# Changing a minibinder against the Pam3 gp18 domain

The target is a cyanophage baseplate Pam3 plug gp18 domain-containing protein from Lactobacillaceae, and the sequence shown may be a single domain of it.

Target sequence: MAIRSKFELDYDAPFVFETTFGNDDVYIGINYNEIGDFYTIDLYDAEFQPIIMGEKLVYGKRVWRRSVDPRVPAVDLIPMDESGKESTVAKANFGITVFLYIDTLVDETV

Starting minibinder, 87 residues: GERRIIFTNKKADKPQVFEDAENFVNQVLNYLVDDDDEADEYYDILLDAVEAEMSAEELIALIAELVGDESAEEDNEVEGVRIEIIQ

In silico complex, binder last:
């Protein structure tokens, strides 16, 4: 049974928060690009050293879907909304109707 | 010898320096590719090119081809972006 949880954050970029994926503590940074009206996500290890930086948040697409780095956690972290009425991640909706969601059943995909 | 890729956007205060190929490709796609599906499609093409140690000139030409910037050969830049490589 899959449960998707919203990250309870103050979505006012730029910000950094700490979380745990499996047994690994990580830091996550969120930044806003004013020119393109989009957000990016940074992943740091427990010592705040960069793992992968600057991936654009794309509505409905898994974060780090493109990465080949084995240090990137196998999680379903997805920007989305509960209403299904949104189609972008932008200043007008991020932290208002569109949030970061995580699905704890990441290993069901092969 | 660590290979460093310098990304210069004319609007930025200073160049960005990348040692990680995926981080560099993220920056290229974020700045130059509006369509998210095209960005995903181009990701592996650009990553392979960086990992194959293409020159700065070759990378600019490849990016220009992907985004359709026909003026890049004259300026050796794509939409105000320049690339330099230091080893």
């Amino acid at each position: 049974m899959a449960i998707r949880s919203k990250f309870e954050l103050d979505y006012d970029a730029p910000f950094v928060f700490e979380t745990t994926f499996g047994n690994d503590d990580v830091y996550i940074g969120i930044n806003y690009n004013e020119i393109g009206d989009f957000y990016t996500i940074d992943l740091y290890d427990a010592e705040f050293q960069p793992i992968i930086m600057g991936e654009k948040l794309v509505y409905g697409k898994r974060v780090w879907r493109r990465s080949v780095d084995p240090r990137v956690p196998a999680v379903d972290l997805i920007p989305m909304d509960e209403s299904g009425k949104e189609s972008t991640v932008a200043k007008a909706n991020f932290g208002i109707t569109v949030f970061l969601y995580i699905d704890t059943l990441v290993d069901e995909t092969v | 010898g660590e290979r460093r890729i310098i990304f210069t956007n004319k609007k930025a205060d200073k160049p960005q320096v990348f040692e990680d190929a995926e981080n560099f490709v993220n920056q290229v796609l974020n700045y130059l590719v509006d369509d998210d599906d095209e960005a995903d499609e181009y990701y592996d093409i650009l990553l392979d090119a960086v990992e194959a140690e293409m020159s700065a000139e070759e990378l600019i030409a490849l990016i220009a081809e992907l985004v359709g910037d026909e003026s890049a050969e004259e300026d050796n830049e794509v939409e105000g972006v320049r690339i330099e490589i230091i080893q």

The site combines an exposed strand backbone at target Met53 and Gly54, a basic patch of Lys56, Lys61, Arg65 and Arg66, and a loop running through Ser67, Val68 and Asp69. Binder helix 1 lies along the strand and reaches the loop, while helix 2 faces the basic patch.

All structures and outcomes here are computed, and none is confirmed by experiment. Each mutant changes only the binder and is built on, and compared with, the best design so far, called the current lead.

## Asp37Thr/Asp40Glu/Tyr43Asn

The predicted effect is strongly unfavorable for binding. In the starting design, Asp37 pairs with target Lys61, Asp40 with Lys61, Arg65 and Arg66, and Tyr43 rests against Arg66. The mutant cannot be placed reliably, but losing an acid and an aromatic ring plausibly spoils the match to the basic patch.

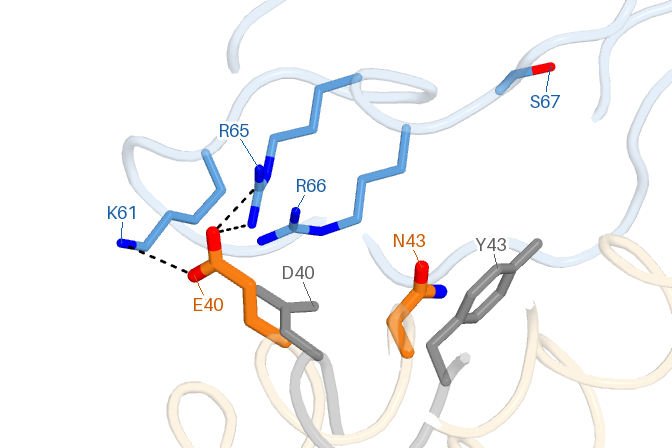
Asp40Glu and Tyr43Asn near target Lys61, Arg65 and Arg66, with old side chains gray, new ones orange and target residues blue. Here and below, any dashes link polar atoms that lie close in one sampled model; the text counts only contacts that most of the models share.

## Lys11Ser/Glu22Asn/Asn23Asp

With these changes applied, predicted binding is greatly reduced. Lys11 only grazes target Ile35, whereas Glu22 hydrogen-bonds to Ser67 and the Val68 backbone, and Asn23 to the Met53 backbone. No dependable complex emerges; the shorter Asn22 may fail to reach the target loop.

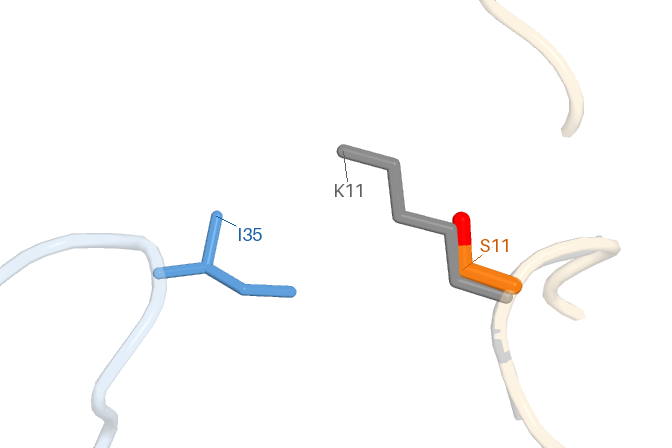
Lys11Ser beside target Ile35, overlaid on the earlier design's pose.

## Leu29Met/Tyr43His/Leu47Phe

Three helix positions change, and the computed outcome is a decline. His43 still lies against target Arg66, but Met29 loses leucine's marginal contact with it, and Phe47 loses the packing on target Val68. Binder Glu22 also leaves target Ser67 and approaches the like-charged Glu55, which may add to the cost.

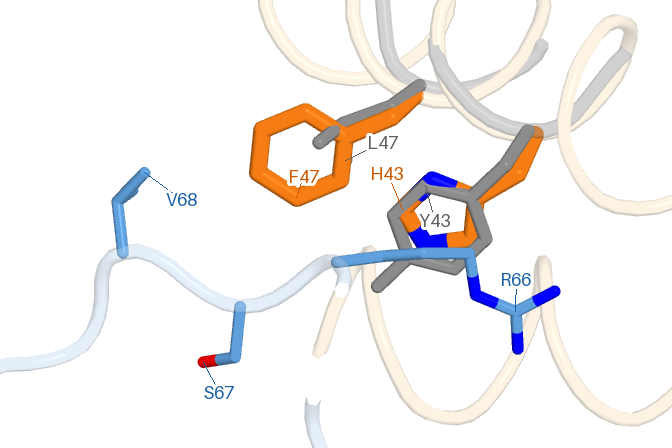
Tyr43His and Leu47Phe with target Arg66, Ser67 and Val68.

## Lys10Pro/Asn23Ser/Asp36Pro

This mutant's modelled grip loosens sharply, and its placement is uncertain. Lys10 has no steady partner, Asn23 bonds to the target Met53 backbone, and Asp36 pairs with target Lys56 while touching Val58. Proline at 36 cannot form that salt bridge, one possible cause.

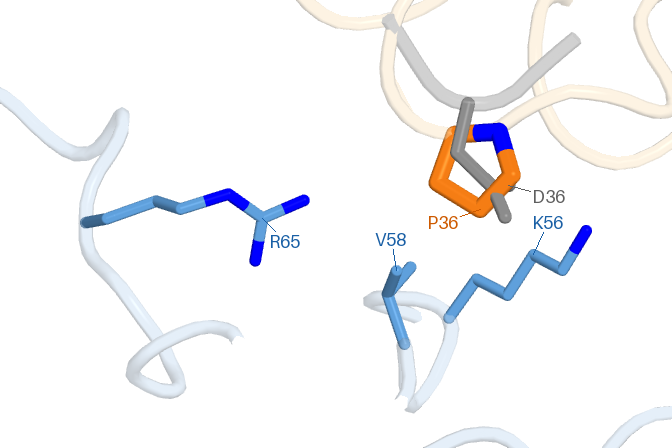
Asp36Pro overlaid on the earlier design's pose, near target Lys56, Val58 and Arg65.

## Leu29Tyr/Asp37Ser/Tyr43Leu

The expected effect on binding is very unfavorable, with no convincing bound arrangement. Ser37 lacks the charge that pairs with target Lys61. Leu29 and Tyr43 both border target Arg66, so enlarging one and shrinking the other may spoil the fit around it.

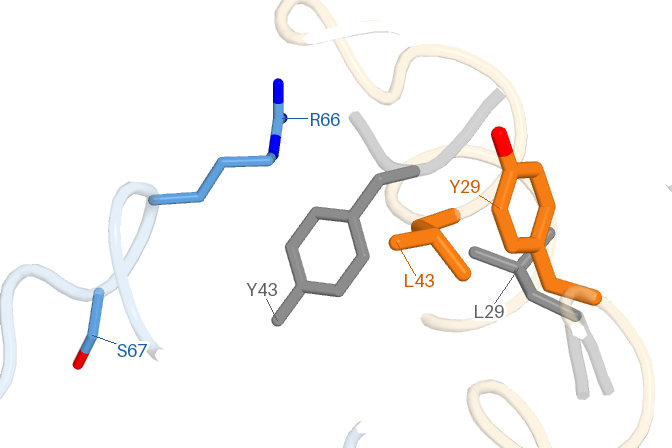
Tyr43Leu and Leu29Tyr near target Arg66 and Ser67.

## Asn23Phe/Asp40Tyr/Tyr43Trp

With these aromatics in place, binding is predicted to fall steeply, and the complex is poorly defined. Tyr40 gives up aspartate's salt bridges to the basic patch. Phe23 and Trp43 may also crowd target Met53 and Arg66, against which their smaller predecessors sit.

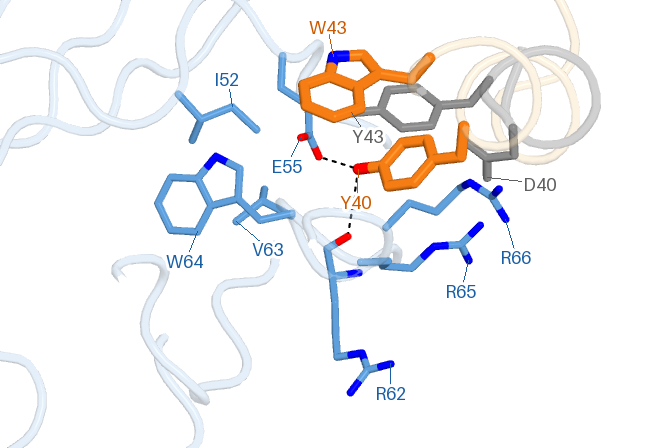
Asp40Tyr and Tyr43Trp with target residues including Glu55, Arg65 and Arg66.

## Thr8Arg/Lys10Pro/Asn23Ser

These changes bring a predicted improvement in binding, and all three enter the current lead. Ser23 preserves asparagine's packing and backbone hydrogen bond at target Met53, while positions 8 and 10 make no steady contact before or after. Binder Glu22 gains a hydrogen bond to the target Asp69 backbone, perhaps reflecting better seating of helix 1.

No single change can take the credit. However, Lys10Pro and Asn23Ser also accompany Asp36Pro above, which makes that proline the likely source of the earlier loss.

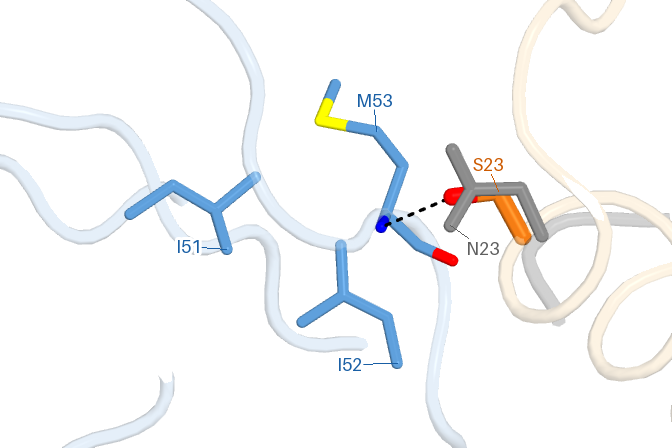
Asn23Ser beside target Ile51, Ile52 and Met53.

## Asn9His/Asp36Ser/Glu38Asp

The predicted grip on the target loosens. Ser36 trades the salt bridge with target Lys56 for a hydrogen bond to Lys61, and position 38 stays out of contact. Binder His9, Lys11 and Tyr31 gain packing on target Ile35, and Tyr31 bonds to Asn33, but Glu22 loses its bond to target Asp69 and Leu47 leaves Val68. The new contacts apparently do not repay the losses.

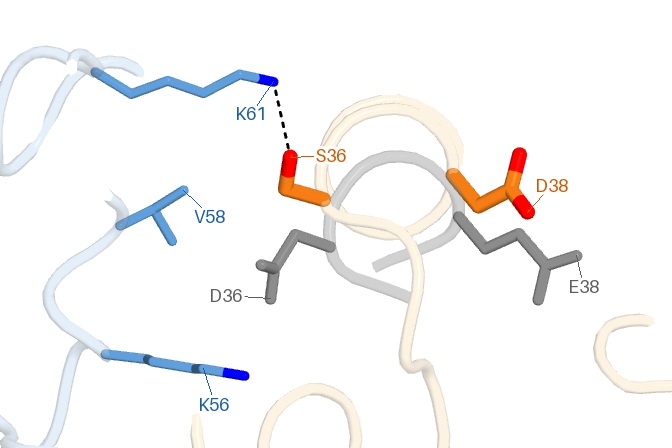
Asp36Ser and Glu38Asp with target Lys56, Val58 and Lys61.

## Asp13Lys/Leu46Ile/Asn76Gly

The computed effect is roughly neutral for binding, so the current lead stays. None of these positions steadily touches the target in either form. Binder Leu47 loses its packing on target Val68, suggesting that this contact is dispensable.

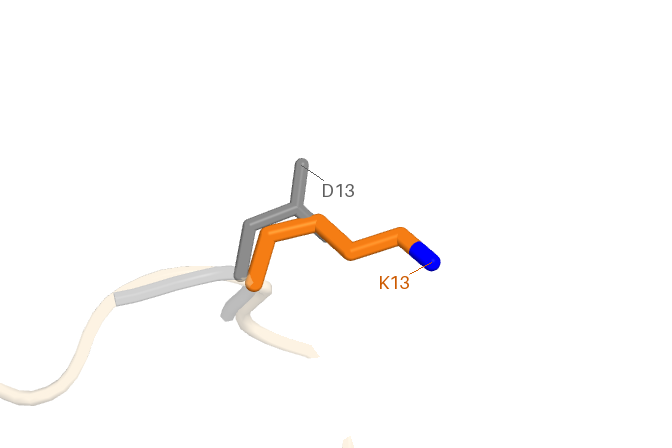
Asp13Lys, with no target residue near enough to draw.

## Asn9His/Asp36Ser/Asn76Gly

With this set applied, modelled binding is reduced. His9 only brushes target Ile35, and position 76 remains outside the interface. Ser36 again exchanges target Lys56 for Lys61, with the same gains and losses elsewhere as before. Since Asn76Gly also occurs in the neutral mutant, suspicion falls on the other two changes.

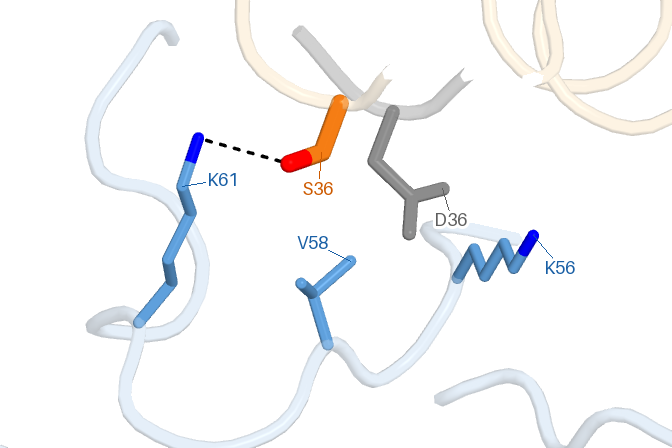
Asp36Ser among target Lys56, Val58 and Lys61.

## Glu22Val/Ala39Asp/Leu47Trp

The outcome of these changes is a large decline in predicted binding, with no trustworthy placement. Valine cannot reproduce the Glu22 side-chain hydrogen bonds to the target's Ser67–Asp69 loop. Asp39 and Trp47 also add bulk where alanine skims target Arg66 and leucine meets Val68.

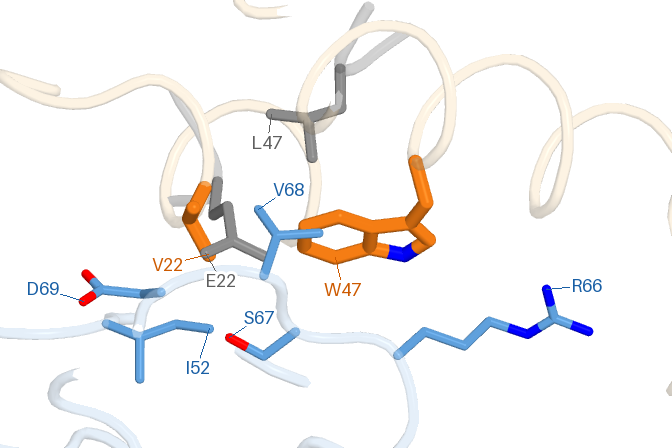
Glu22Val and Leu47Trp with target Ile52 and the Arg66–Asp69 stretch.

## Asn9His/Asp36Ser/Glu79Lys

This mutant's grip is expected to loosen. His9 scarcely reaches target Ile35, position 79 makes no steady contact, and Ser36 again bonds to target Lys61 instead of Lys56. Binder Glu22 keeps its bond to target Asp69 this time, so the missing salt bridge is the more consistent explanation.

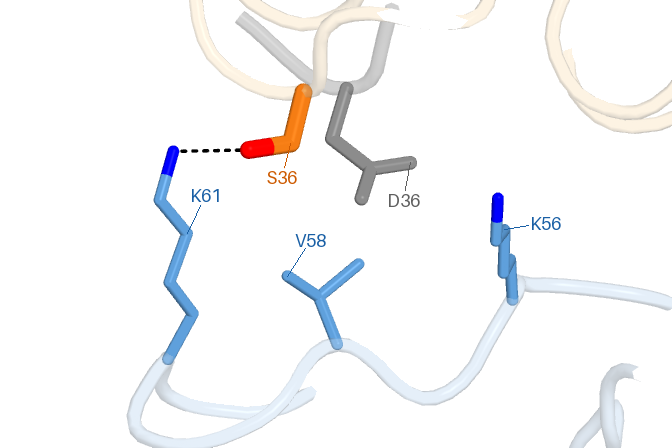
Asp36Ser shown with target Lys56, Val58 and Lys61.

## Asp20Tyr/Tyr43Asp/Leu47Val

The modelled effect is highly unfavorable for binding. Position 20 remains peripheral, Asp43 still touches target Arg66, and Val47 loses leucine's contact with Val68. Binder Glu22 loses its bonds to the target Val68 and Asp69 backbone, which may matter more than any benefit of another acid near Arg66.

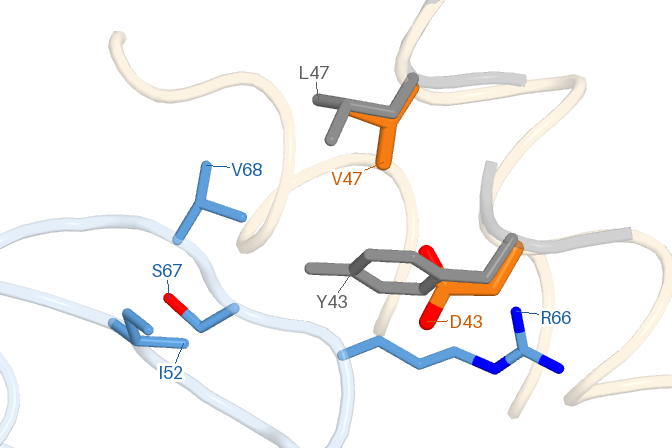
Tyr43Asp and Leu47Val near target Ile52, Arg66, Ser67 and Val68.

## Asn26Ile/Asp36Glu/Asp40Glu

With these changes made, computed binding drops markedly, and no reliable complex forms. Asn26 hydrogen-bonds to both the Met53 backbone and Arg66 of the target, which an isoleucine side chain cannot do. The glutamates preserve charge, but their extra length may misalign the salt bridges.

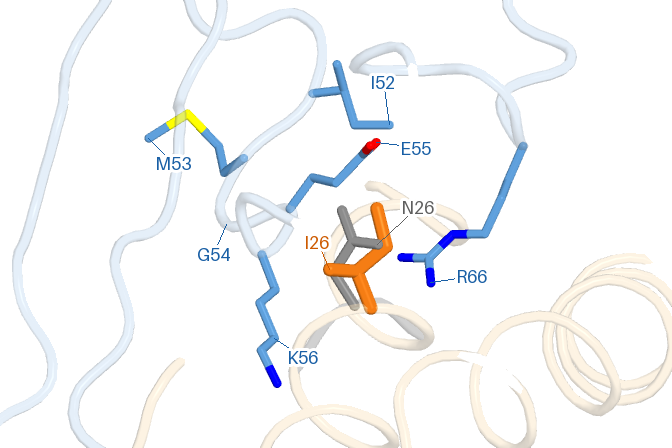
Asn26Ile overlaid on the earlier design's pose, with target Ile52–Lys56 and Arg66.

## Asn9His/Leu32Thr/Glu79Lys

The predicted outcome for binding is an improvement, and this mutant becomes the current lead. None of the three positions has a steady target contact before or after. Binder Lys11 gains packing on target Ile35 while Leu47 leaves Val68, but poorer mutants share both shifts, so the contacts do not explain the gain. The contrast with Asn9His/Asp36Ser/Glu79Lys points to retaining Asp36, introducing Thr32, or both.

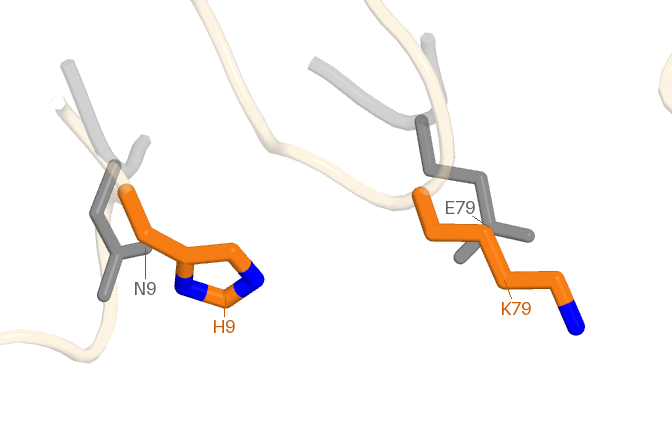
Asn9His and Glu79Lys, with no target residue within drawing range.

## Phe18Tyr/Asp36Ser/Glu38Asp

The computed grip weakens. Positions 18 and 38 remain away from the interface, while Ser36 once more replaces the salt bridge to target Lys56 with a hydrogen bond to Lys61. A new bond from binder Tyr31 to target Asn33 seems insufficient compensation.

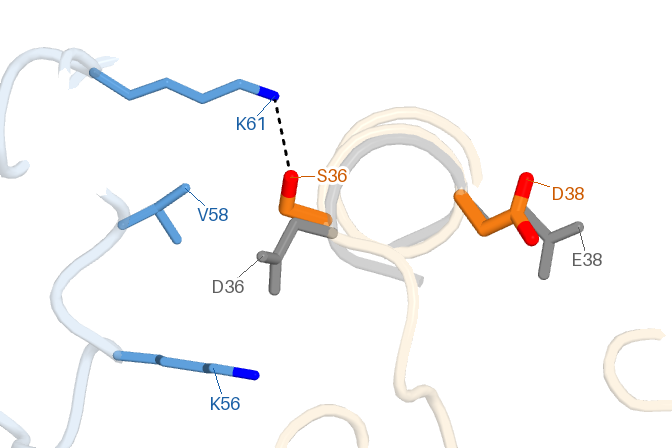
Asp36Ser and Glu38Asp alongside target Lys56, Val58 and Lys61.

## Ser23Gly/Asn26Phe/Asp40Glu

The predicted effect is severely unfavorable for binding, leaving the binder's position unresolved. Gly23 removes a side chain beside target Met53 and may destabilize helix 1. Phe26 puts a bulky ring where asparagine bonds to the target strand and Arg66, and Glu40 lengthens the acid facing the basic patch. Their separate contributions are unknown.

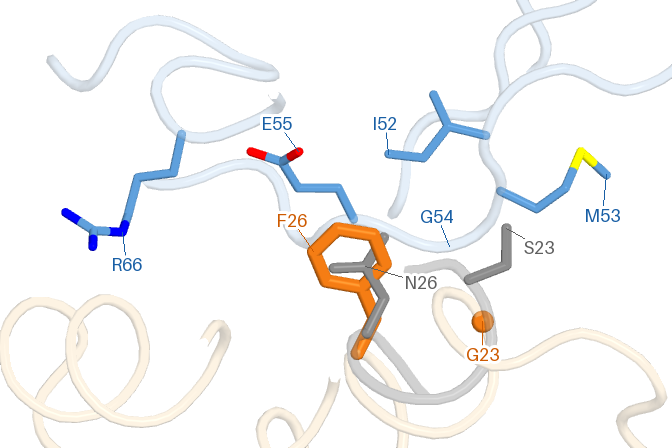
Asn26Phe and Ser23Gly with target Ile52–Glu55 and Arg66.

## The resulting design and the target's preferences

The best design overall carries Thr8Arg/Lys10Pro/Asn23Ser together with Asn9His/Leu32Thr/Glu79Lys. It is predicted to bind better than the start, with a confidently modelled interface.

Final sequence: GERRIIFRHPKADKPQVFEDAESFVNQVLNYTVDDDDEADEYYDILLDAVEAEMSAEELIALIAELVGDESAEEDNEVKGVRIEIIQ

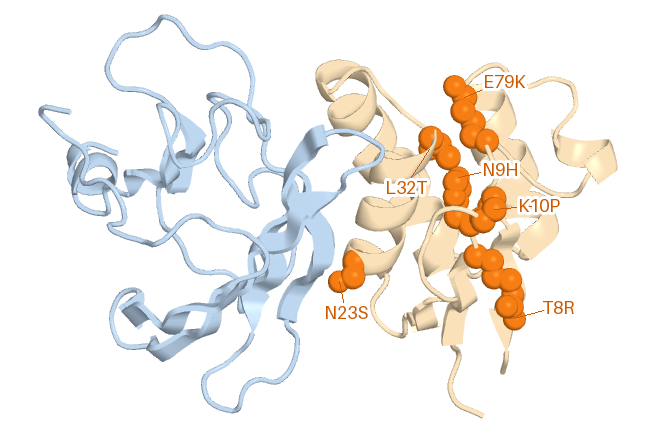
The final complex, with the target pale blue, the binder pale orange and side chains that differ from the start as orange spheres.

On binder helix 1, the predictions favor polar side chains that can hydrogen-bond to the target backbone: Glu22 at the Ser67–Asp69 loop, a small serine or asparagine at 23 beside Met53, and Asn26 linking Met53 and Arg66. Binder Asn30, never varied, bonds to target Gly54 and rests on Phe38.

On helix 2, they favor Asp36, Asp37 and Asp40 against the basic patch, with Tyr43 lying on target Arg66. The case for Asp36 is clearest, since every mutant replacing it fares worse, although always alongside other changes. Contact between binder Leu47 and target Val68 appears optional.

The predictions argue against neutralizing or lengthening those aspartates, replacing Tyr43, or putting hydrophobic side chains at 22, 23 or 26. The favored designs keep this polar network intact and differ mostly at positions outside it.